Client: The target is the DUF3846 domain-containing protein from Dietzia: MSNQATALVIAVDGTTWPVETQPHIHDLEDIYPLIGARRAEVLPVNPSLNRRPGPRLAAVLNGMALDFWYGRMSAYERPRNMAATVLAQALGADNAVLHGPVVLQAGNPETGDSLPLSAEALTLLQNEVGVITSIPEIVDGITESITAFHARGEDQS

The starting binder is: SLEEFAKAEIKYLNTMPKDSFHRKIDLEKLKALVAEHGGDPKLFDGLEEYDDEDEDPETEAKRFKEQRKAHHKFEKAYAAFLASQ

A model of the two together, with the target as the first chain:
Amino acid sequence: MSNQATALVIAVDGTTWPVETQPHIHDLEDIYPLIGARRAEVLPVNPSLNRRPGPRLAAVLNGMALDFWYGRMSAYERPRNMAATVLAQALGADNAVLHGPVVLQAGNPETGDSLPLSAEALTLLQNEVGVITSIPEIVDGITESITAFHARGEDQS
Amino acid sequence: SLEEFAKAEIKYLNTMPKDSFHRKIDLEKLKALVAEHGGDPKLFDGLEEYDDEDEDPETEAKRFKEQRKAHHKFEKAYAAFLASQ
Repeated sequence: MSNQATALVIAVDGTTWPVETQPHIHDLEDIYPLIGARRAEVLPVNPSLNRRPGPRLAAVLNGMALDFWYGRMSAYERPRNMAATVLAQALGADNAVLHGPVVLQAGNPETGDSLPLSAEALTLLQNEVGVITSIPEIVDGITESITAFHARGEDQS
Repeated sequence: SLEEFAKAEIKYLNTMPKDSFHRKIDLEKLKALVAEHGGDPKLFDGLEEYDDEDEDPETEAKRFKEQRKAHHKFEKAYAAFLASQ
């Protein structure tokens, strides 16, 4: 494995792991299996413009956006991703409602290019999700979202 | 100004597929905000619908690049609007 990590996966249960992709290649083909969908959406967030949740992440991103990649809603709804939703809202995307696995990458807001996350950004983001997933109301919300999804789609054996 | 930020957000919304979940949420909130501030509803004449049903991967990648750029312009305009309040 390369020691270069370019994205962070946030699973619907709030667990996170970095993923190593090919360096300097921003290929949607790498995104599709991570979000579990053939049709992708992106929610860009600019912490430097919002200054939330604080200056350290904004400084590490150094003017880059933080992109939340997720799959398009299908005929069956995906479970709510409470950890990613709360993170996006904390960073200033007040209307964020994210479903399914979410993948974070950096993005250049001037050129539109996708960019890898730095190791420092990955550490800060994993720590933030860890704080979020330690909040009892969020833990309850994760459980409820997963339970509701399984109740709706529970006809598989 | 309200007009500048609303036009920038509409341009951002036009980069999103018509069935995008966040497009619907953001559009409804923008309409409410414009109405609340007495803005001109003709601002929404600039809305476009994009059907990505047959979108190939190259077109999709270009649209995401345009989306990220449009979003940045919208957020700058929104920050300026808030500063003017």

Consultant: Every structure and binding outcome here is computed, and none has been measured.

Client: The first trial is D52T/F64H/R68K. Binder Asp52 pairs with target Arg39 and Arg72, Phe64 lies against target Leu28, Val42 and Trp69, and Arg68 pairs with target Asp67. What does this do to binding?

Consultant: It enhances predicted binding and becomes the parent sequence. Thr52 hydrogen-bonds to target Arg72. His64 keeps a ring in place and adds a bond to the target's Ala40 backbone. Lys68 retains the salt bridge while reaching target Val42, Trp69 and Ser114. These additions may outweigh the pairings lost at 52.

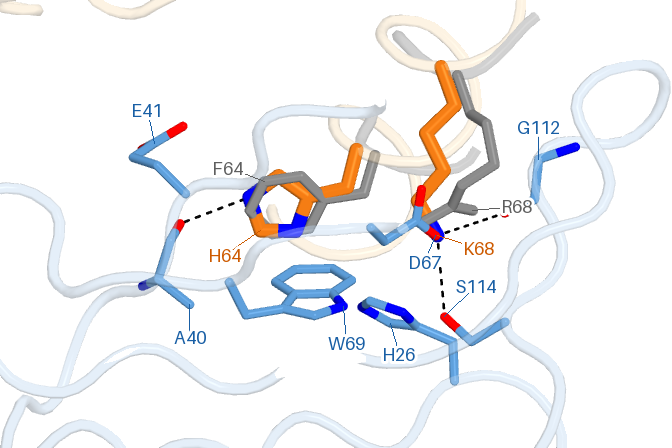
R68K and F64H near target Ala40, Asp67 and Trp69, with old side chains gray, new ones orange and target residues blue. The close-ups each come from a single predicted structure, whose polar contacts are dashed; some don't hold up in repeat predictions, and the text doesn't count them.

Client: In D19G/T52D/H64F/H71W, binder loop residue Asp19 pairs with target Arg72, His71 touches target Pro44, and 52 and 64 revert. Does affinity rise or fall?

Consultant: Neither, by prediction, so the parent stays. Gly19 loses its salt bridge and Phe64 the backbone bond, but Asp52 regains its pairings and Trp71 extends to target Val45, Asn46 and Ala65. Gains and losses may cancel.

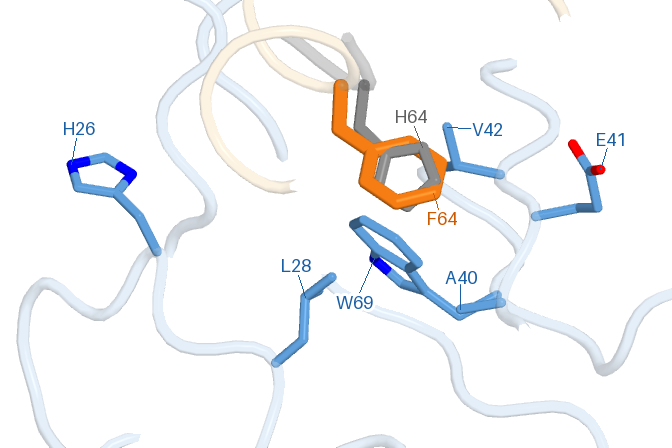
H64F beside target Leu28, Val42 and Trp69.

Client: H64D/H71W/H72A alters the binder's fourth helix, where His64 meets target Trp69, His71 target Pro44, and His72 target Pro109 and Glu110. Harmful or helpful?

Consultant: Very harmful, apparently: no reliable complex is predicted. Trp71 was tolerated before, so suspicion falls on putting a carboxylate in the largely nonpolar site at 64, or on removing His72's hydrogen bond to Glu110.

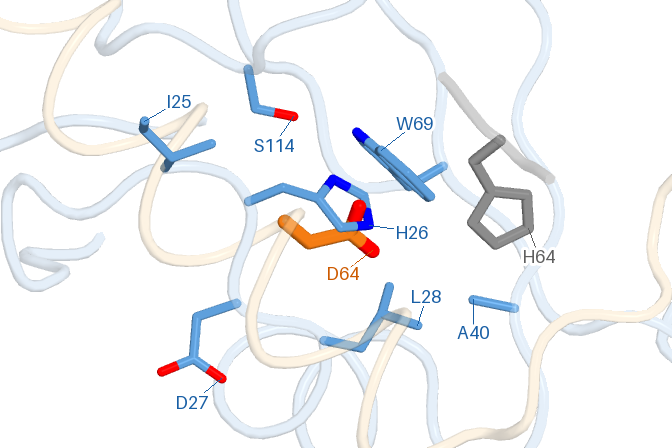
H64D overlaid on the parent's pose, near target Leu28 and Trp69.

Client: Explain what H22E/D26L/K68R/H72A does. In the binder's second helix, His22 bonds to target Tyr70 and the Val97 backbone, and Asp26 to target Asn95. Lys68 and His72 hold target Asp67 and Glu110.

Consultant: It greatly impairs predicted binding. Glu22, Leu26 and Ala72 all lose their hydrogen bonds. Arg68 keeps its salt bridge, so those losses seem the likelier cause.

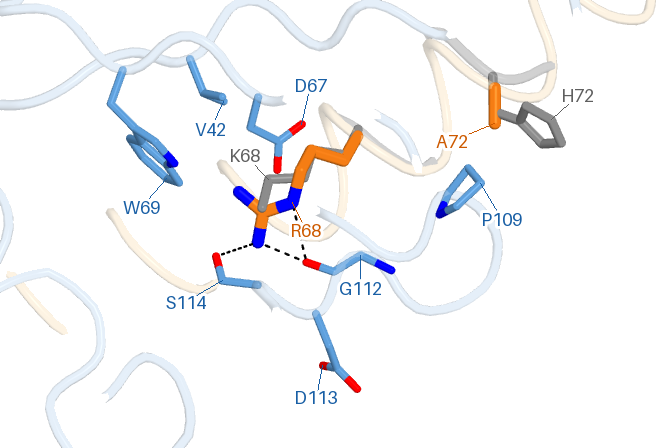
K68R and H72A near target Asp67 and Pro109.

Client: Does E53N/K65Y/K68D gain or lose affinity? Binder Glu53 grazes target Arg39, while Lys65 and Lys68 pair with target Asp113 and Asp67.

Consultant: It is expected to lose a great deal, and its placement is uncertain. Both lysines facing this acidic patch are gone, and Asp68 would probably repel its former partner.

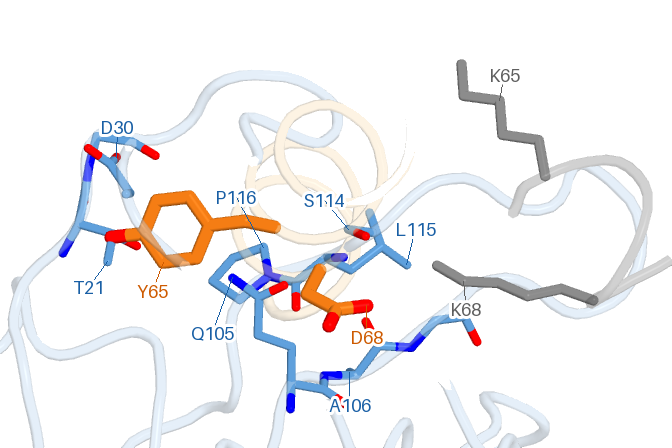
K68D and K65Y overlaid on the parent's pose, near target Asp30 and Ser114.

Client: Is P17K/R63K/Q67M/H71I helpful or harmful? Binder Pro17 touches target Glu41 and Arg72, Arg63 pairs with Glu41, Gln67 brushes target Val42, and His71 rests on target Pro44.

Consultant: Very harmful in the model, and the binder shifts. Ile71 still meets Pro44, but neither new lysine finds a steady partner, and binder His22 loses its bond to target Tyr70. Proline's rigidity or arginine's reach may have helped seat the binder.

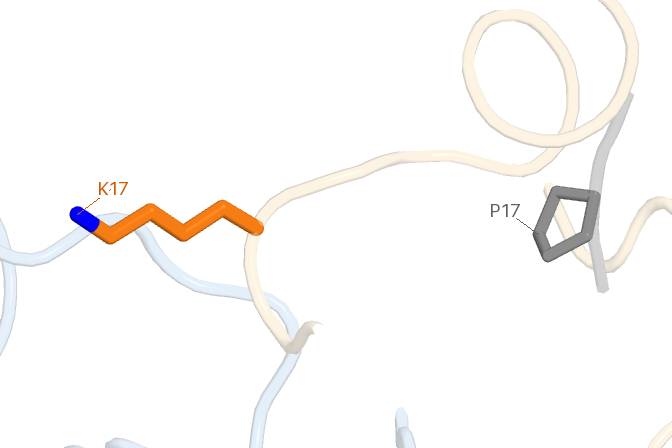
P17K with the old binder overlaid on the new pose, and no target residue close enough to draw.

Client: What does H22Y/K29W/K69H do? Binder His22 bonds to the target's Val97 backbone, Lys29 bonds to target Asn95, and Lys69 lies along target Glu110 and Thr111.

Consultant: It sharply weakens modelled binding. His69 finds the Glu110 backbone, but Tyr22 and Trp29 only skim the target. Their larger rings seem poorly placed to replace the lost hydrogen bonds.

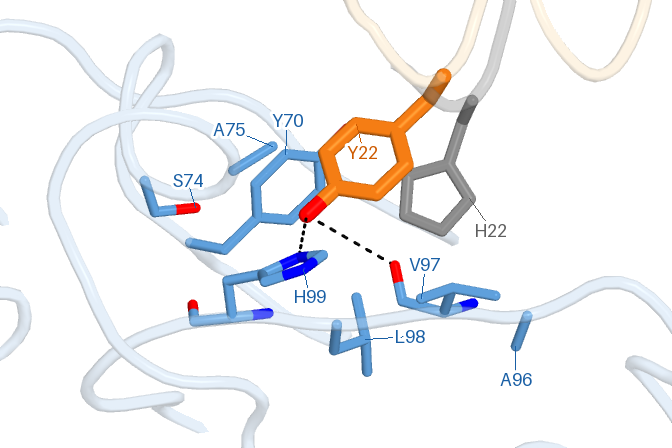
H22Y near target Tyr70 and Val97.

Client: For F21Q/I25N/H64V/H71L, binder Phe21 covers target Ala75 and Val97, Ile25 meets target Asn95 and Val97, and the histidines sit by target Trp69 and Pro44. Is affinity lost or gained?

Consultant: Much is lost, by prediction. Gln21 and Asn25 largely disengage, probably because polar amides cover Val97 poorly. Leu71 keeps Pro44, but the shorter Val64 no longer reaches target Leu28 or Ala40.

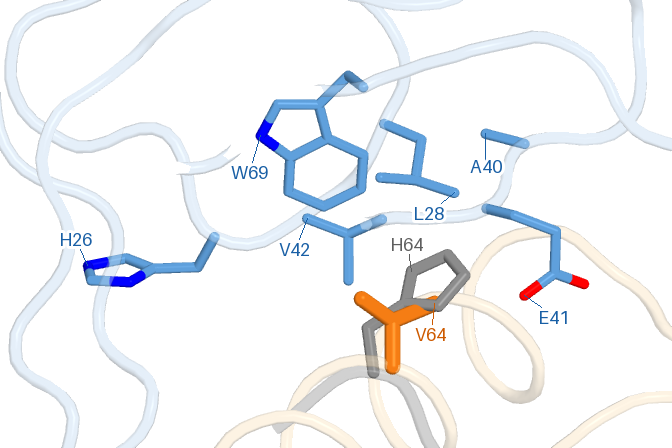
H64V near target Leu28, Ala40 and Trp69.

Client: In D19I/K29D/E53Y/E75I, binder Asp19 pairs with target Arg72 and Lys29 bonds to target Asn95. Glu53 and Glu75 just brush target Arg39 and Leu49. Harmful or helpful?

Consultant: Apparently very harmful, with no dependable complex predicted. Gly19 was tolerated alongside Asp52, so the lost salt bridge may not explain it. Isoleucine's bulk or the reversed charge at 29 could contribute.

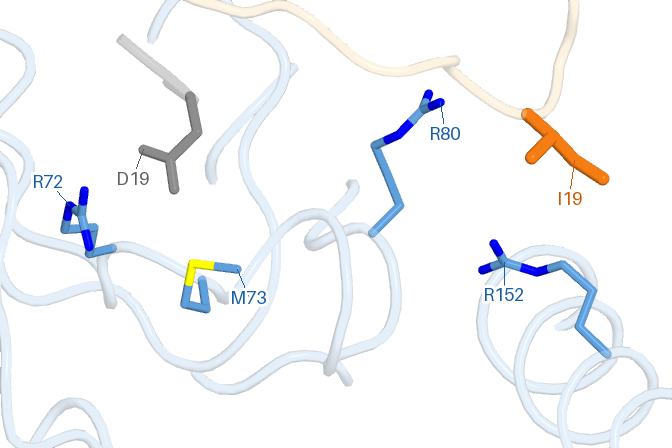
D19I overlaid on the parent's pose, near target Arg72 and Met73.

Client: Explain the effect of D19G/T52D/H64F. Binder Asp19 and Thr52 both engage target Arg72, and His64 bonds to the target's Ala40 backbone.

Consultant: Predicted binding is about unchanged, and the parent stays. Asp52 pairs with target Arg39 and Arg72, perhaps covering for Gly19, while Phe64 fills the histidine's site. This matches the earlier version containing H71W, so that tryptophan's extra contacts appear to add little.

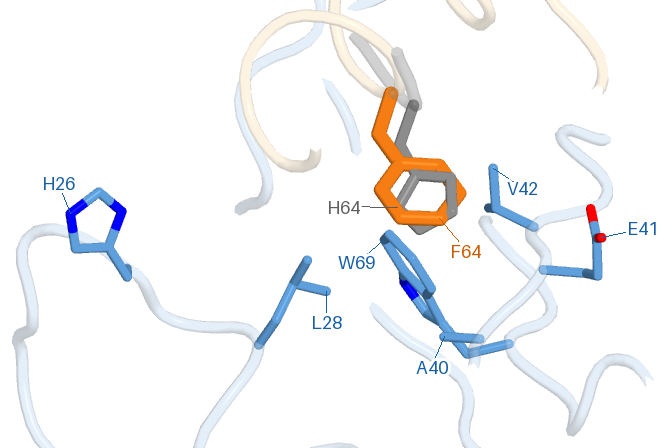
H64F against target Leu28, Val42 and Trp69.

Client: Does Y12V/E53Q/E60I/K68Q lose or gain affinity? Binder Tyr12 and Glu53 graze target Leu43 and Arg39, Glu60 bonds to target Tyr32 and the Ala40 backbone, and Lys68 pairs with target Asp67.

Consultant: It is predicted to lose heavily, without settling into a trustworthy position. Isoleucine's side chain cannot hydrogen-bond and glutamine cannot form a salt bridge, so the fourth helix probably loses anchors at both 60 and 68.

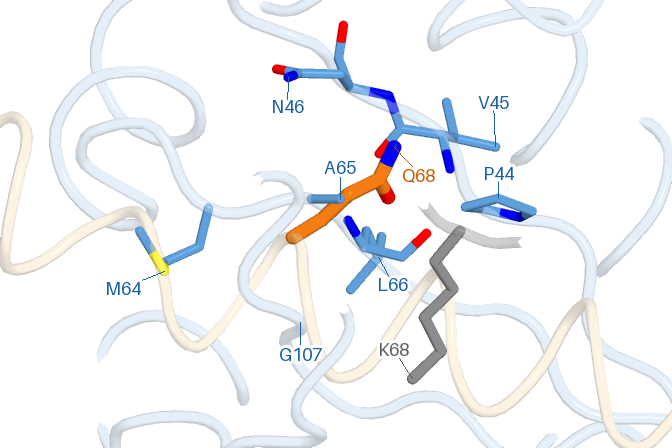
K68Q overlaid on the parent's pose, near target Pro44 and Ala65.

Client: Is H22F/A61T/K68N/H71Y harmful or helpful? Binder His22 bonds to target Tyr70 and Val97, Ala61 touches target His26, Lys68 holds target Asp67, and His71 meets target Pro44.

Consultant: Very harmful, it appears, and the predicted arrangement is unreliable. Phe22 lacks a side-chain hydrogen-bond donor and Asn68 lacks charge. Either could matter more than Tyr71, since a large ring was tolerated there.

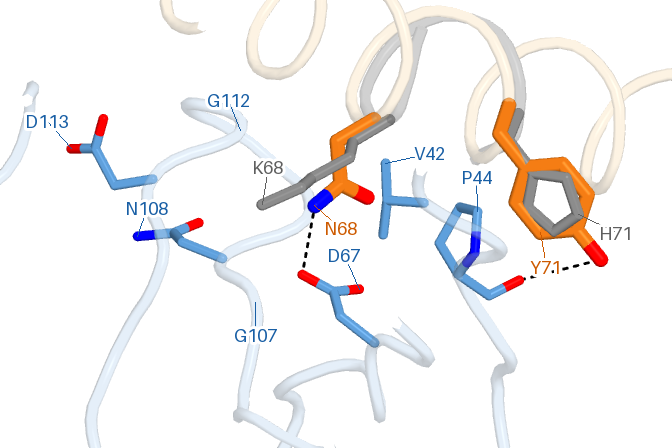
K68N and H71Y near target Pro44 and Asp67.

Client: What does H22R/K29M/K68N do to binding? These binder residues currently bond to target Val97, Asn95 and Asp67, respectively.

Consultant: It severely impairs computed binding. Arg22 switches to the Asn95 backbone, Met29 touches Asn95 without bonding, and Asn68 meets only target Pro44. Asparagine looks too short, as well as uncharged, for the lysine's site.

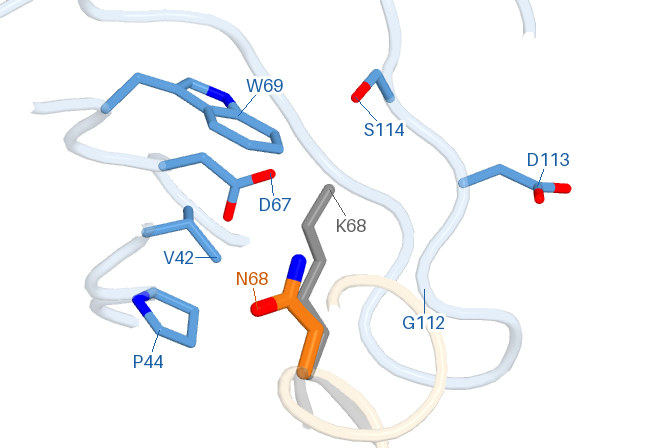
K68N near target Pro44, Asp67 and Trp69.

Client: In D19N/F21Y/D26Y/H72Q, binder Asp19 pairs with target Arg72, Phe21 covers target Val97, and Asp26 and His72 bond to target Asn95 and Glu110. Does affinity rise or fall?

Consultant: Predicted affinity falls steeply. Tyr21 adds contact with target His99 and Tyr26 rests against Asn95, but the salt bridge and both hydrogen bonds disappear. The new ring contacts presumably fail to compensate.

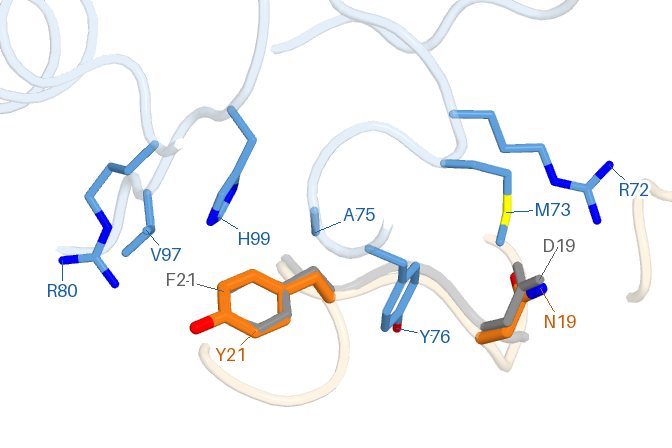
F21Y and D19N near target Arg72, Tyr76 and Val97.

Client: Harmful or helpful: E53Q/R63Y/K69A? Binder Glu53 brushes target Arg39, Arg63 pairs with target Glu41, and Lys69 lies along target Glu110 and Thr111.

Consultant: Very harmful, according to the prediction. Gln53 remains peripheral, Tyr63 has no steady partner, and Ala69 scarcely reaches the target's loop. Removing long, positive side chains beside target glutamates is a plausible cause.

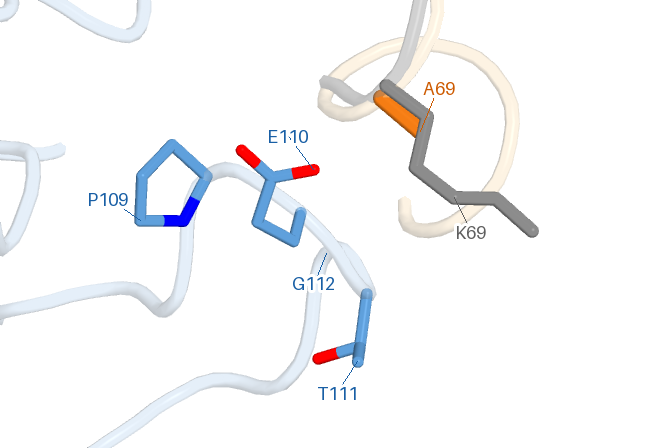
K69A near target Glu110 and Thr111.

Client: Explain what Y12N/E53R/K69S/H72F does. Binder Tyr12 and Glu53 skim target Leu43 and Arg39, while Lys69 and His72 both engage target Glu110.

Consultant: It greatly reduces expected binding. Ser69 bonds to the Glu110 backbone and Phe72 spreads onto target Asn46 and Leu49, so local contacts explain the drop poorly. Losing His72's hydrogen bond, or placing Arg53 near target Arg39, may contribute.

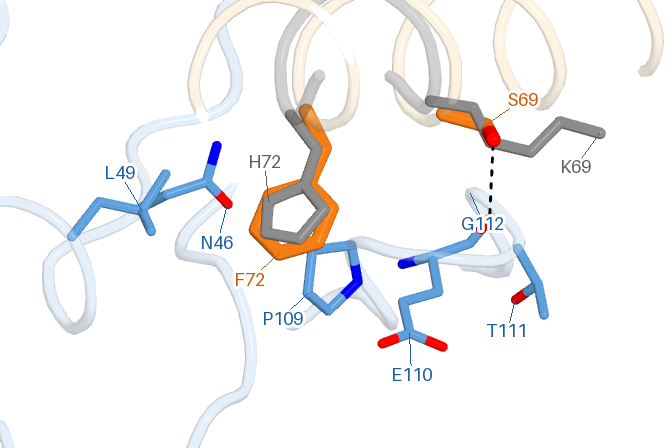
H72F and K69S near target Leu49, Pro109 and Glu110.

Client: Does E9F/H22N/D26F/P57E lose or gain affinity? Binder Glu9 has no steady target contact, His22 bonds to target Tyr70 and the Val97 backbone, Asp26 bonds to target Asn95, and Pro57 grazes target Leu28 and Tyr32.

Consultant: It gains predicted affinity and becomes the parent sequence. Phe9 stays off the interface. Asn22 gives up Tyr70 but keeps the Val97 backbone bond, which every other replacement lost or left in doubt. Phe26 covers target Leu43, Asn95 and Ala96, and Glu57 settles against Leu28 and Tyr32. Broader packing with that bond preserved may explain the gain, though no change is isolated.

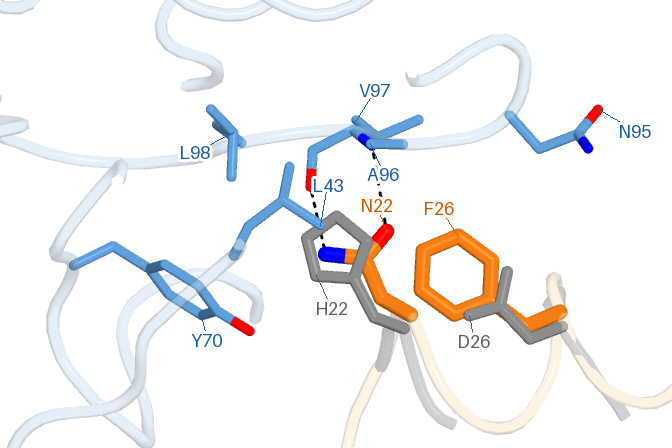
H22N and D26F near target Leu43, Asn95 and Val97.

Client: Which design is best overall?

Consultant: That one, carrying D52T/F64H/R68K and E9F/H22N/D26F/P57E, is predicted to bind far better than the start: SLEEFAKAFIKYLNTMPKDSFNRKIFLEKLKALVAEHGGDPKLFDGLEEYDTEDEDEETEAKRHKEQKKAHHKFEKAYAAFLASQ

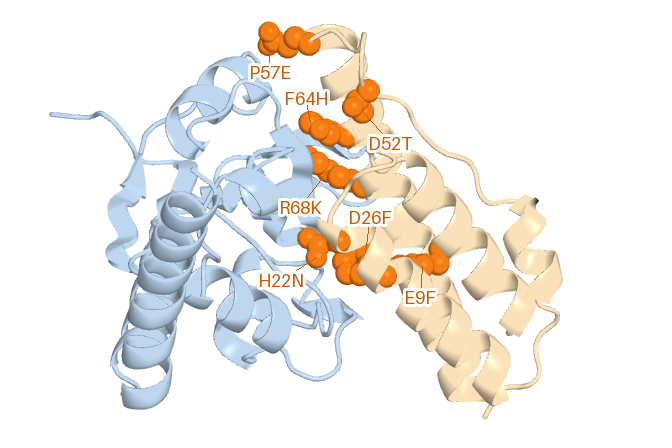
The final complex, target pale blue and binder pale orange, with side chains that differ from the start as orange spheres.

Client: What does this target want from a binder?

Consultant: On the binder's fourth helix, the predictions favor a long, positive side chain at 68 for target Asp67, and a ring, histidine or phenylalanine, at 64 over target Leu28, Val42 and Trp69. Around these, they favor Glu60 for target Tyr32, Arg63 for target Glu41, Lys65 for target Asp113, and Lys69 and His72 along the target's Glu110 loop.

On the second helix, they favor nonpolar side chains at 21 and 25 over target Val97, and a compact donor at 22 for its backbone. Phenylalanine at 26 appears in the best design, though leucine and tyrosine there accompanied large losses. Binder positions 19 and 52 allow some exchange, and 71 tolerates tryptophan.

The predictions disfavor neutral or acidic residues at 68, small ones at 64, bulky or acidic ones at 22, and removing positive charges that face the target's carboxylates. Because the changes came in groups, these preferences remain inferences.